The starting design is an antibody Fv set against a DUF2442 domain-containing protein from Burkholderiaceae, with its heavy CDR-H3 and light CDR-L1 and CDR-L2 making most of the contact. All structures and binding effects described here are computed predictions; none was measured in a laboratory.

Target sequence: MINRVRPIAIAVTVEENSFTVHLKDGRTLRVPWRPYPNLLAATPQQKKAVRISAPGGGLHWDQLDEDISVRGLMRDAERRYLEERPKSVAVAVKVDINDL

Starting design: VH: QVQLVQSGAEVKKPGASVKVSCKASGYTFTNYYMHWVRQAPGQGLEWMGRINAKDGDTKYAPRLQDRVTMTRDTSTSTVYMELSSLRSEDTAVYYCARSKPNRKQGLDYWGQGTTVTVSS VL: DVVMTQSPLSLPVTLGQPASISCKSSQSLVDDDGDDLLNWFQQRPGQSPRRLIYEAAILFSGVPDRFSGSGSGTDFTLKISRVEAEDVGVYYCMQNLQLPYTFGQGTRLEIK

Structure prediction before any mutation:
């Protein structure tokens, strides 16, 4: 299957520990800074200086020489979610809070 | 600002060698790859190879691998491309071009070009 | 080696009119992440190549939004919505999926 639909960013809001991409289709994506070393190391003012290129597929921090694909951000977020998901069946001794 | 400044024009005879330099500024030199791309007069672009500025690892185009050598000097933030056994077909403008660690963005900044003329 | 084929090779355009340039690759440019590793460059007369687009459709900083890229797999298109005099030059596609990187033959855009 060919994924030819590219997401379109319409706004970015910047916070202390993350930025949030708002998509044309109504979805939002909160992105932490840590996977992006140039952004992580930037000052708060530099972090806020983000621009969306037409038609909405790229985010740009011109002062930091950082150009990021919105499609790539979504894929990276999905990978982080899958990698951080509990994968093993927990065999550890657990205390059932209702039994205590 | 990112800037790539190349050495001046060269005129060579067939069989000689040429060494072109590319001095980088405005970014952390060792965090990026440097590529060389050439353009024969009136023709298109040919990728020659690249070097990792951090460790000096190289990859060359198979057509040129027997004649091209790329090196770098981290103390001067400079990359060198040497082409040996020159032929008239090697007459071209030679460009250095940078790539970010995420290679998906391709070649982002280019030097001004160095004209190499090979004539008998 | 991945062969990149551009068409047309020469593109005369009236100022203010749209322009469209095709690039076709001999094999898919989709990487393991599902991204199309296709770039567009502009070379104005007497100048070095200049970056325009990466990943088929994403504009670099400083590139005017009248430029757009589309396509996927093996078929790609660069469009200029309204050609300006400064757009004169040669346009190249390049694949960066695998070494050696390979370029299309170039499309010369001229104002007629």
């Amino acid at each position: 299957m060919i994924n030819r639909v590219r997401p379109i960013a319409i706004a970015v809001t910047v916070e202390e520990n993350s930025f949030t991409v708002h998509l044309k289709d109504g979805r939002t994506l909160r992105v932490p800074w840590r996977p992006y070393p140039n952004l992580l190391a930037a000052t708060p003012q530099q972090k806020k200086a983000v621009r969306i290129s037409a038609p909405g597929g790229g985010l740009h921090w011109d002062q930091l020489d950082e150009d990021i694909s919105v499609r790539g951000l979504m894929r990276d977020a999905e990978r982080r979610y899958l990698e951080e998901r509990p994968k093993s069946v927990a065999v550890a001794v657990k205390v059932d809070i209702n039994d205590l | 600002q990112v800037q790539l400044v190349q050495s001046g024009a060269e005129v060579k005879k067939p069989g000689a060698s040429v060494k072109v330099s590319c001095k980088a500024s405005g970014y952390t030199f060792t965090n990026y790859y440097m590529h060389w791309v050439r353009q024969a007069p009136g023709q298109g672009l040919e990728w020659m190879g690249r070097i990792n500025a951090k460790d000096g690892d190289t990859k060359y185009a198979p057509r040129l691998q027997d004649r091209v050598t790329m090196t770098r000097d981290t103390s001067t933030s400079t990359v060198y491309m040497e082409l040996s056994s020159l032929r008239s077909e090697d007459t071209a403008v030679y460009y250095c071009a940078r790539s970010k660690p995420n290679r998906k963005q391709g070649l982002d900044y280019w030097g001004q070009g160095t004209t190499v003329t090979v004539s008998s | 080696d991945v062969v990149m084929t551009q068409s047309p090779l020469s593109l005369p355009v009236t100022l203010g009119q749209p322009a469209s340039i095709s690039c076709k690759s001999s094999q898919s440019l989709v990487d393991d992440d599902g991204d199309d590793l296709l770039n567009w460059f502009q070379q104005r007369p007497g100048q070095s190549p200049r970056r325009l687009i990466y990943e088929a459709a994403i504009l670099f900083s400083g590139v005017p939004d009248r430029f757009s890229g589309s396509g996927s797999g093996t078929d790609f298109t660069l469009k200029i919505s309204r050609v300006e005099a400064e757009d004169v030059g040669v346009y190249y596609c390049m694949q960066n999926l695998q070494l050696p990187y390979t370029f299309g033959q170039g499309t010369r855009l001229e104002i007629k």

Numbering is sequential along each chain, and binder residues are marked heavy or light. CDR-H3 meets an acidic strand of the target, where heavy R98 forms a salt bridge with D65 and heavy K100 with D67. CDR-L1 reverses the charges: light D33, D35 and D36 pair with target R79, R75 and R6, respectively. Light I58 rests against target G57 and S69, while light S61 hydrogen-bonds to target D62 and D67. Heavy K104 lies near a like charge, target R75. Each variant is compared with the incumbent, the best design up to that point.

## Variant 1: heavy Q105→N, light I58→W

Heavy Q105 hydrogen-bonds to the backbone of target D67, and light I58 lies against target G57 and S69. Replacing both is predicted to be severely damaging, and no reliable pose emerges. Asparagine may be too short to reach the backbone, or tryptophan too large for the isoleucine's place.

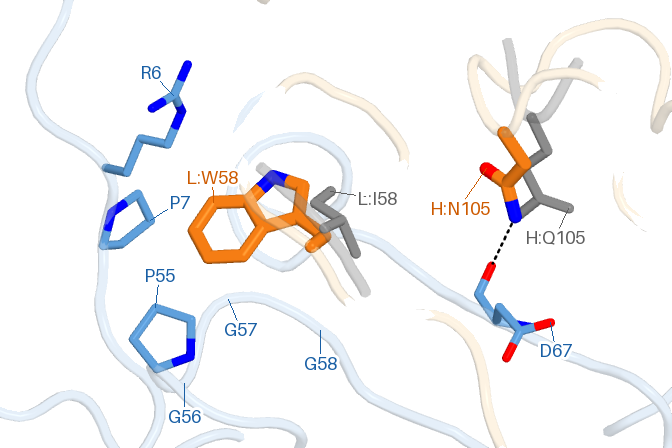
Light I58→W and heavy Q105→N near target G57, G58 and D67, with old side chains gray, new ones orange and target residues blue. Throughout, dashed lines are the polar contacts of just the one model drawn; the description keeps to bonds found in a majority of the models.

## Variant 2: heavy Y109→T, light G34→M and D36→R

Heavy Y109 grazes target D65, the light G34 backbone hydrogen-bonds to target R71, and light D36 pairs with target R6. By the model, this variant is far less likely to bind. Its placement is uncertain, but the charge reversal beside target R6 is a plausible contributor, as is the loss of glycine's flexibility.

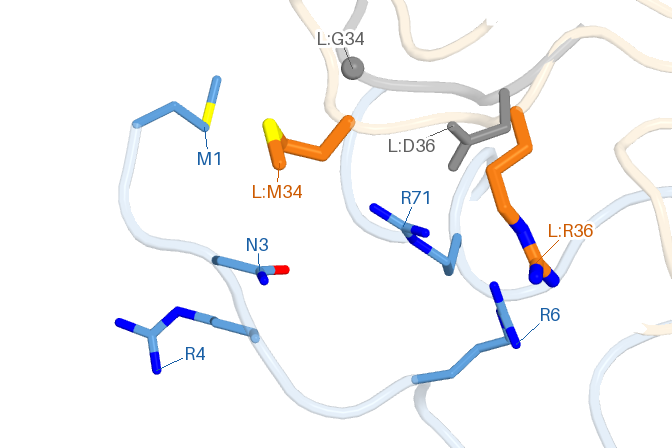
Light G34→M and D36→R with target R4, R6 and R71.

## Variant 3: heavy D108→P, light L59→Q and F60→Y

Heavy D108 has no stable target contact. In CDR-L2, the light L59 backbone hydrogen-bonds to target H60, and light F60 brushes target H60 and D67. The set is predicted to be advantageous and becomes the incumbent.

Light Q59 now hydrogen-bonds through its backbone to target S53 and A54 and rests against the latter. Light Y60 only skims the target, and heavy P108 stays clear. Light S61 trades its bond to target D67 for one to R51 and settles against target H60. A better-seated CDR-L2 may explain the gain, although no replacement is isolated.

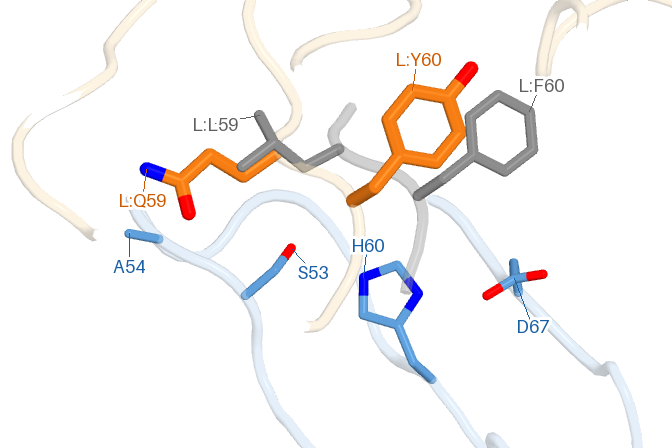
Light L59→Q and F60→Y with target S53, A54, H60 and D67.

## Variant 4: heavy K100→R and Q105→V

In the incumbent, heavy K100 only grazes target D65, E66 and D67, while heavy Q105 lies against target D67 and bonds to its backbone. The variant is more likely to bind, by the model, and both replacements are carried forward.

Heavy R100 forms a salt bridge with target E66 and a hydrogen bond to the target D65 backbone; heavy V105 keeps only the packing. Target R6 loses its salt bridge with light D36 but bonds to the light E55 backbone. Arginine's broad charged group may suit the acidic strand, though valine could equally contribute.

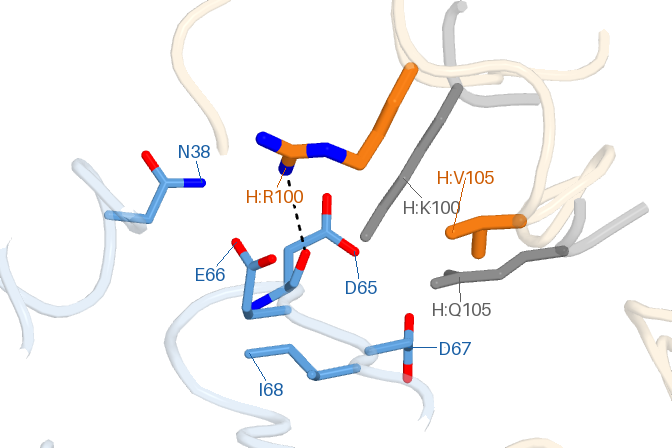
Heavy K100→R and Q105→V with target D65, E66 and D67.

## Variant 5: heavy A53→T, R100→K and K104→R

Heavy A53, in CDR-H2, makes no lasting contact; heavy R100 engages target D65 and E66, and heavy K104 neighbors target R75. Together the replacements are predicted to be strongly damaging. The pose shifts, heavy K100 keeps only the salt bridge, and heavy R104 approaches both target R75 and R79, suggesting added repulsion.

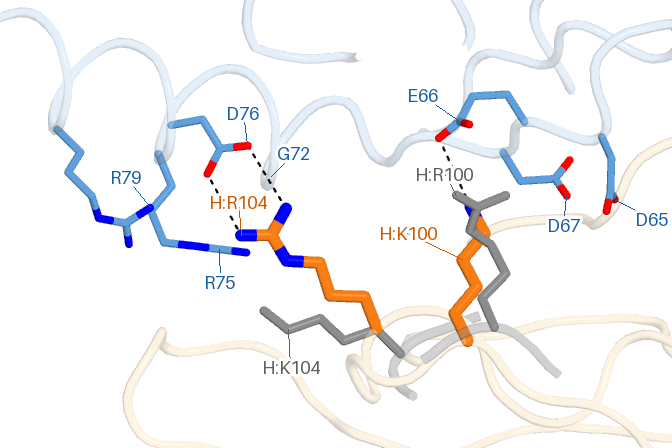
Heavy R100→K and K104→R with target D65, E66, R75 and R79.

## Variant 6: heavy N102→G, light N96→D

Neither heavy N102 in CDR-H3 nor light N96 in CDR-L3 touches the target consistently. The pair is predicted to be advantageous and joins the incumbent.

The new residues also lack stable contacts, but heavy R103 gains a salt bridge with target E66. Meanwhile heavy V105 loosens from target D67, and heavy Y109 loses a hydrogen bond to target D65. The benefit is presumably indirect: glycine may let the loop turn the neighboring arginine toward the strand, though the aspartate's share is unknown.

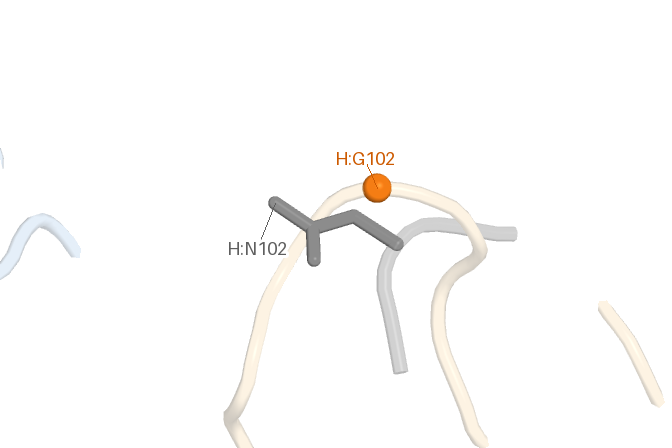
Heavy N102→G, with no target residue close enough to be drawn.

## Variant 7: light D35→E and S61→W

Light D35 pairs with target R71 and R75; light S61 hydrogen-bonds to target R51 and D62 and lies against H60. By the model, the result is less likely to bind. Light E35 preserves the salt bridges, whereas light W61 spreads over target R51, I52, H60 and D62 without serine's hydrogen bonds, and light Y54 leaves target H60. These losses may outweigh new contacts elsewhere, including light D33 with target R79.

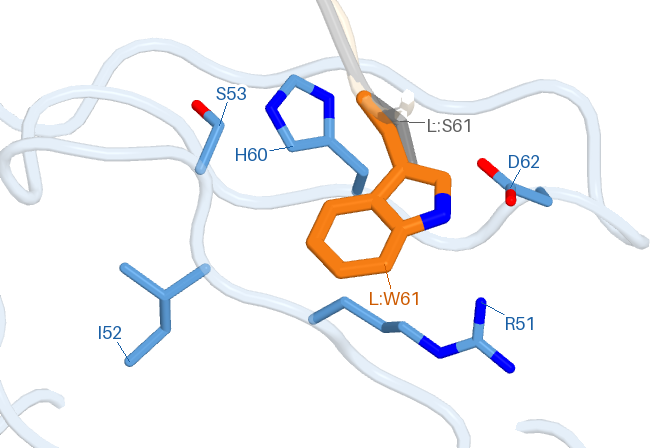
Light S61→W with target R51, I52, H60 and D62.

## Variant 8: heavy R98→H, light S61→T

Heavy R98 forms the salt bridge with target D65, and light S61 bonds to target R51 and D62. The predicted damage is large, and the complex has no dependable pose. Histidine, shorter and mostly neutral, probably cannot sustain the bridge; threonine's extra methyl group may also crowd its site.

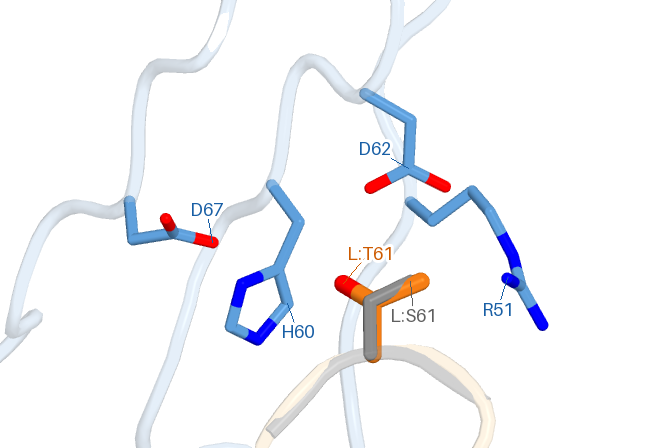
Light S61→T, laid onto the earlier design's pose, with target R51, H60 and D62.

## Variant 9: heavy R98→N, light Y54→L

Heavy R98 pairs with target D65, while the framework residue light Y54 leans on target H60. The model finds this variant much less likely to bind and cannot place it with confidence. Losing the positive charge, the aromatic ring or both could be responsible.

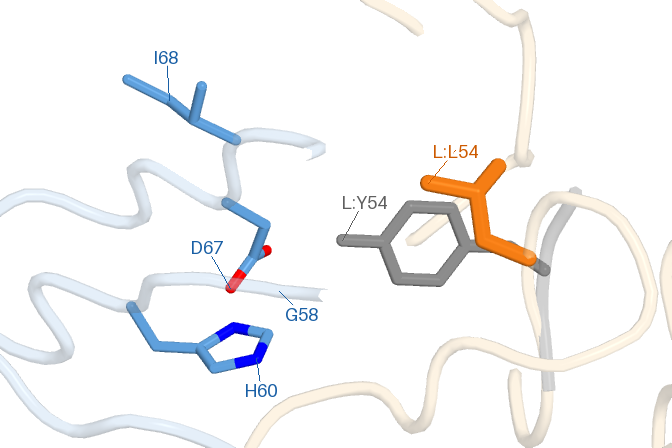
Light Y54→L with target G58, H60, D67 and I68.

## Variant 10: heavy Y32→Q, light S61→E

Heavy Y32, in CDR-H1, hydrogen-bonds to target D65, and light S61 to target R51 and D62. This combination is predicted to be highly damaging. Heavy Q32 scarcely reaches target D65, and light E61 loses the hydrogen bonds while bringing a negative charge beside target D62. Both the lost bonds and the repulsion probably count.

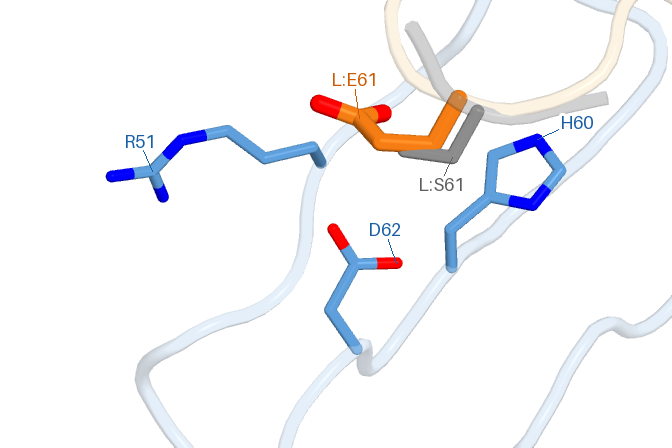
Light S61→E with target R51, H60 and D62.

## Variant 11: heavy R100→K and G102→D

Heavy R100 holds target E66 and the D65 backbone, whereas heavy G102 has no regular partner. Binding becomes far less likely, by the model. Heavy K100 retains only the salt bridge, heavy D102 makes no stable contact, and light Y54 leaves target H60. Aspartate may restrict the loop or be disfavored near the acidic strand, but the contacts do not settle this.

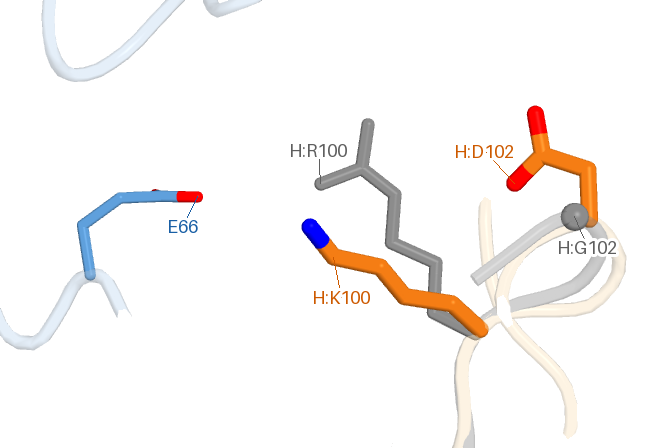
Heavy R100→K and G102→D with target E66, the old binder laid onto the new pose.

## Variant 12: heavy R100→K, light I58→R

Heavy R100 contacts target D65 and E66, and light I58 covers target G57 and S69. The replacements are predicted to be very damaging, leaving no trustworthy pose. A long, charged arginine may fit poorly where a compact hydrophobic residue sat, particularly with target R71 nearby.

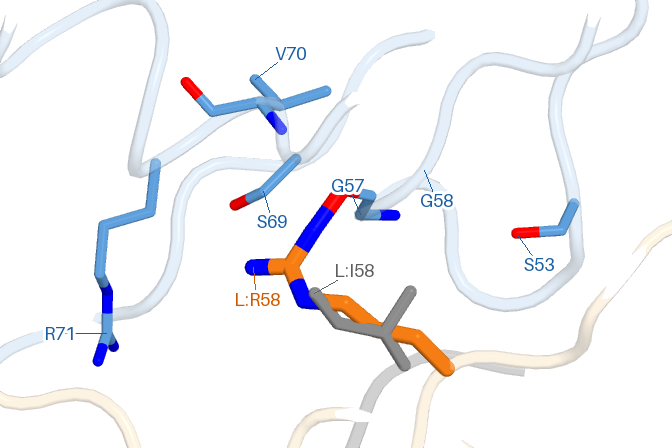
Light I58→R with target G57, S69 and R71.

## Variant 13: heavy R100→K and V105→T

Heavy R100 bonds to target D65 and E66, while heavy V105 now only brushes target D67. The pair is predicted to be tolerated, with essentially no change, and the incumbent stays. Heavy K100 reproduces both the backbone hydrogen bond and the salt bridge, and heavy T105 sits much like the similarly shaped valine. Lysine can apparently serve here, so it is unlikely to explain the large losses in other variants alone.

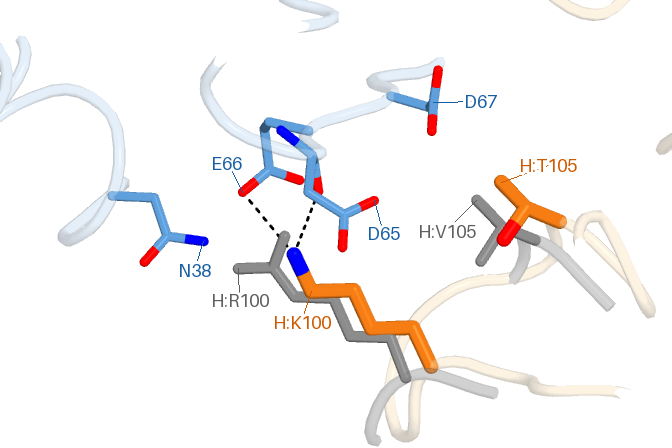
Heavy R100→K and V105→T with target D65, E66 and D67.

## Variant 14: heavy K104→E, light Y60→T

Heavy K104 sits near the like charge of target R75, and light Y60 skims target S53 and H60. By the model, the variant is far less likely to bind, and its pose is unresolved. The earlier contacts do not explain this, since glutamate should complement arginine. The lysine or the aromatic ring may instead support its own loop.

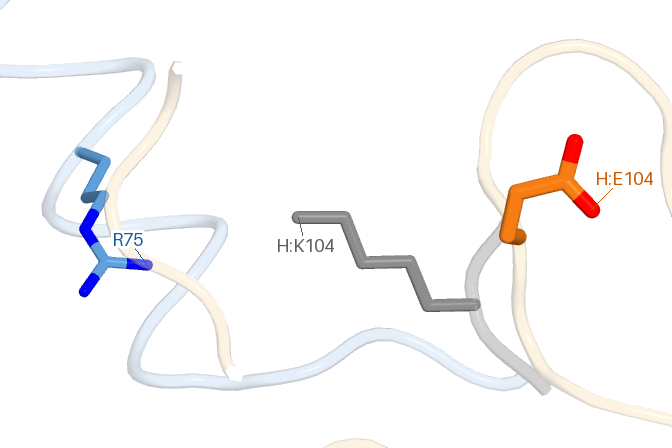
Heavy K104→E with target R75.

## Variant 15: heavy R100→K and V105→P

Heavy R100 engages target D65 and E66, with heavy V105 at the edge of target D67. The prediction is a severely damaging change. Neither new residue keeps a stable contact, and light Y54 parts from target H60. Because the same lysine is tolerated alongside threonine, proline is the likely cause, perhaps by distorting the CDR-H3 backbone.

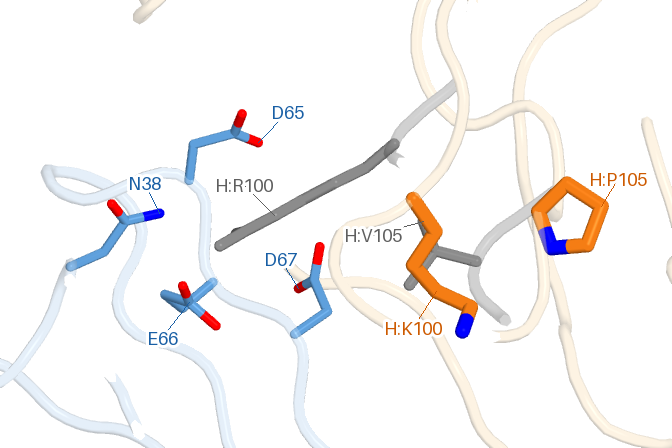
Heavy R100→K and V105→P with target D65, E66 and D67.

## Variant 16: light G34→K and E55→S

Light G34 makes glancing contact with target R71, and the light E55 backbone hydrogen-bonds to target R6. This variant is much less likely to bind, by the model. Light K34 gains a backbone bond to target R71 and light D36 pairs with target R4, but light S55 hardly meets target R6. Both replacements make the light chain more positive, which probably suits this arginine-rich surface poorly.

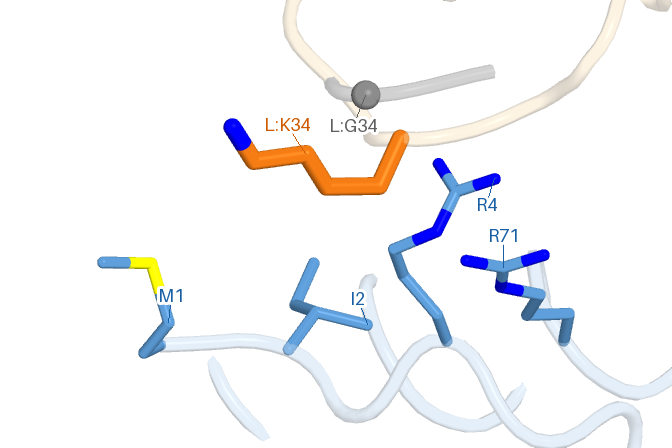
Light G34→K with target M1, I2, R4 and R71.

## Variant 17: heavy A53→P and R100→K, light I58→V

Heavy A53 has no steady partner, heavy R100 bonds to target D65 and E66, and light I58 rests on target G57 and S69. The three are predicted to be strongly damaging, with no reliable placement. Valine may pack less fully, or proline may disturb CDR-H2; the effects cannot be separated.

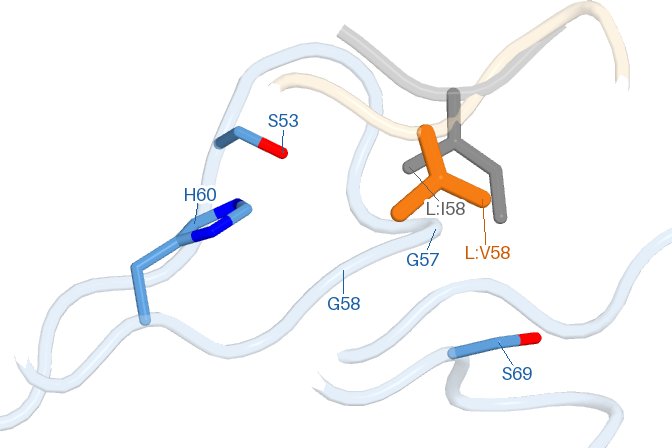
Light I58→V with target G57, G58 and S69.

## Variant 18: heavy R98→H and K104→R, light A56→V

Heavy R98 pairs with target D65, heavy K104 lies near target R75, and light A56 grazes target R6. The model makes binding far less likely and settles on no convincing pose. Loss of the salt bridge is again a plausible cause, though either other replacement could contribute.

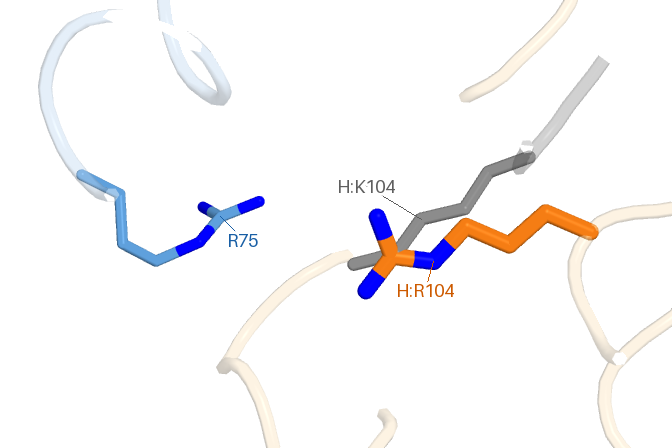
Heavy K104→R, laid onto the earlier design's pose, with target R75.

## The resulting design and the target's preferences

The best design overall is variant 6, carrying heavy K100→R, N102→G, Q105→V and D108→P with light L59→Q, F60→Y and N96→D. By the model it is far more likely to bind than the starting design, although confidence in its predicted interface is only moderate.

Final design: VH: QVQLVQSGAEVKKPGASVKVSCKASGYTFTNYYMHWVRQAPGQGLEWMGRINAKDGDTKYAPRLQDRVTMTRDTSTSTVYMELSSLRSEDTAVYYCARSRPGRKVGLPYWGQGTTVTVSS VL: DVVMTQSPLSLPVTLGQPASISCKSSQSLVDDDGDDLLNWFQQRPGQSPRRLIYEAAIQYSGVPDRFSGSGSGTDFTLKISRVEAEDVGVYYCMQDLQLPYTFGQGTRLEIK

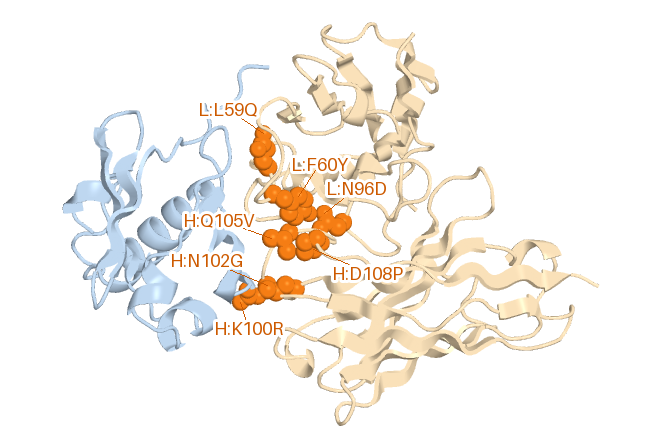
The whole final complex, with the target pale blue, the binder pale orange and side chains that differ from the start as orange spheres.

The predictions favor positive charges and hydrogen-bond donors along the target's acidic strand: heavy R98 and Y32 at target D65, and heavy R100 and R103 at target E66. Lysine can apparently substitute at heavy 100 when its contacts survive. The favored loop has glycine at heavy 102 and a small branched residue, valine or threonine, at heavy 105.

On the light chain, they favor acidic residues facing the target's arginines, notably light D35 at target R71 and R75. They also favor isoleucine at light 58 against target G57 and S69, an aromatic ring at light 54 against target H60, backbone bonds from light Q59 to target S53 and H60, and a small serine at light 61 bonding to target R51 and D62.

Because replacements always come in groups, these preferences remain inferences. The predictions argue against removing heavy R98 or light I58, enlarging light S61, placing aspartate at heavy 102 or proline at heavy 105, and adding positive charge opposite target R6 and R71.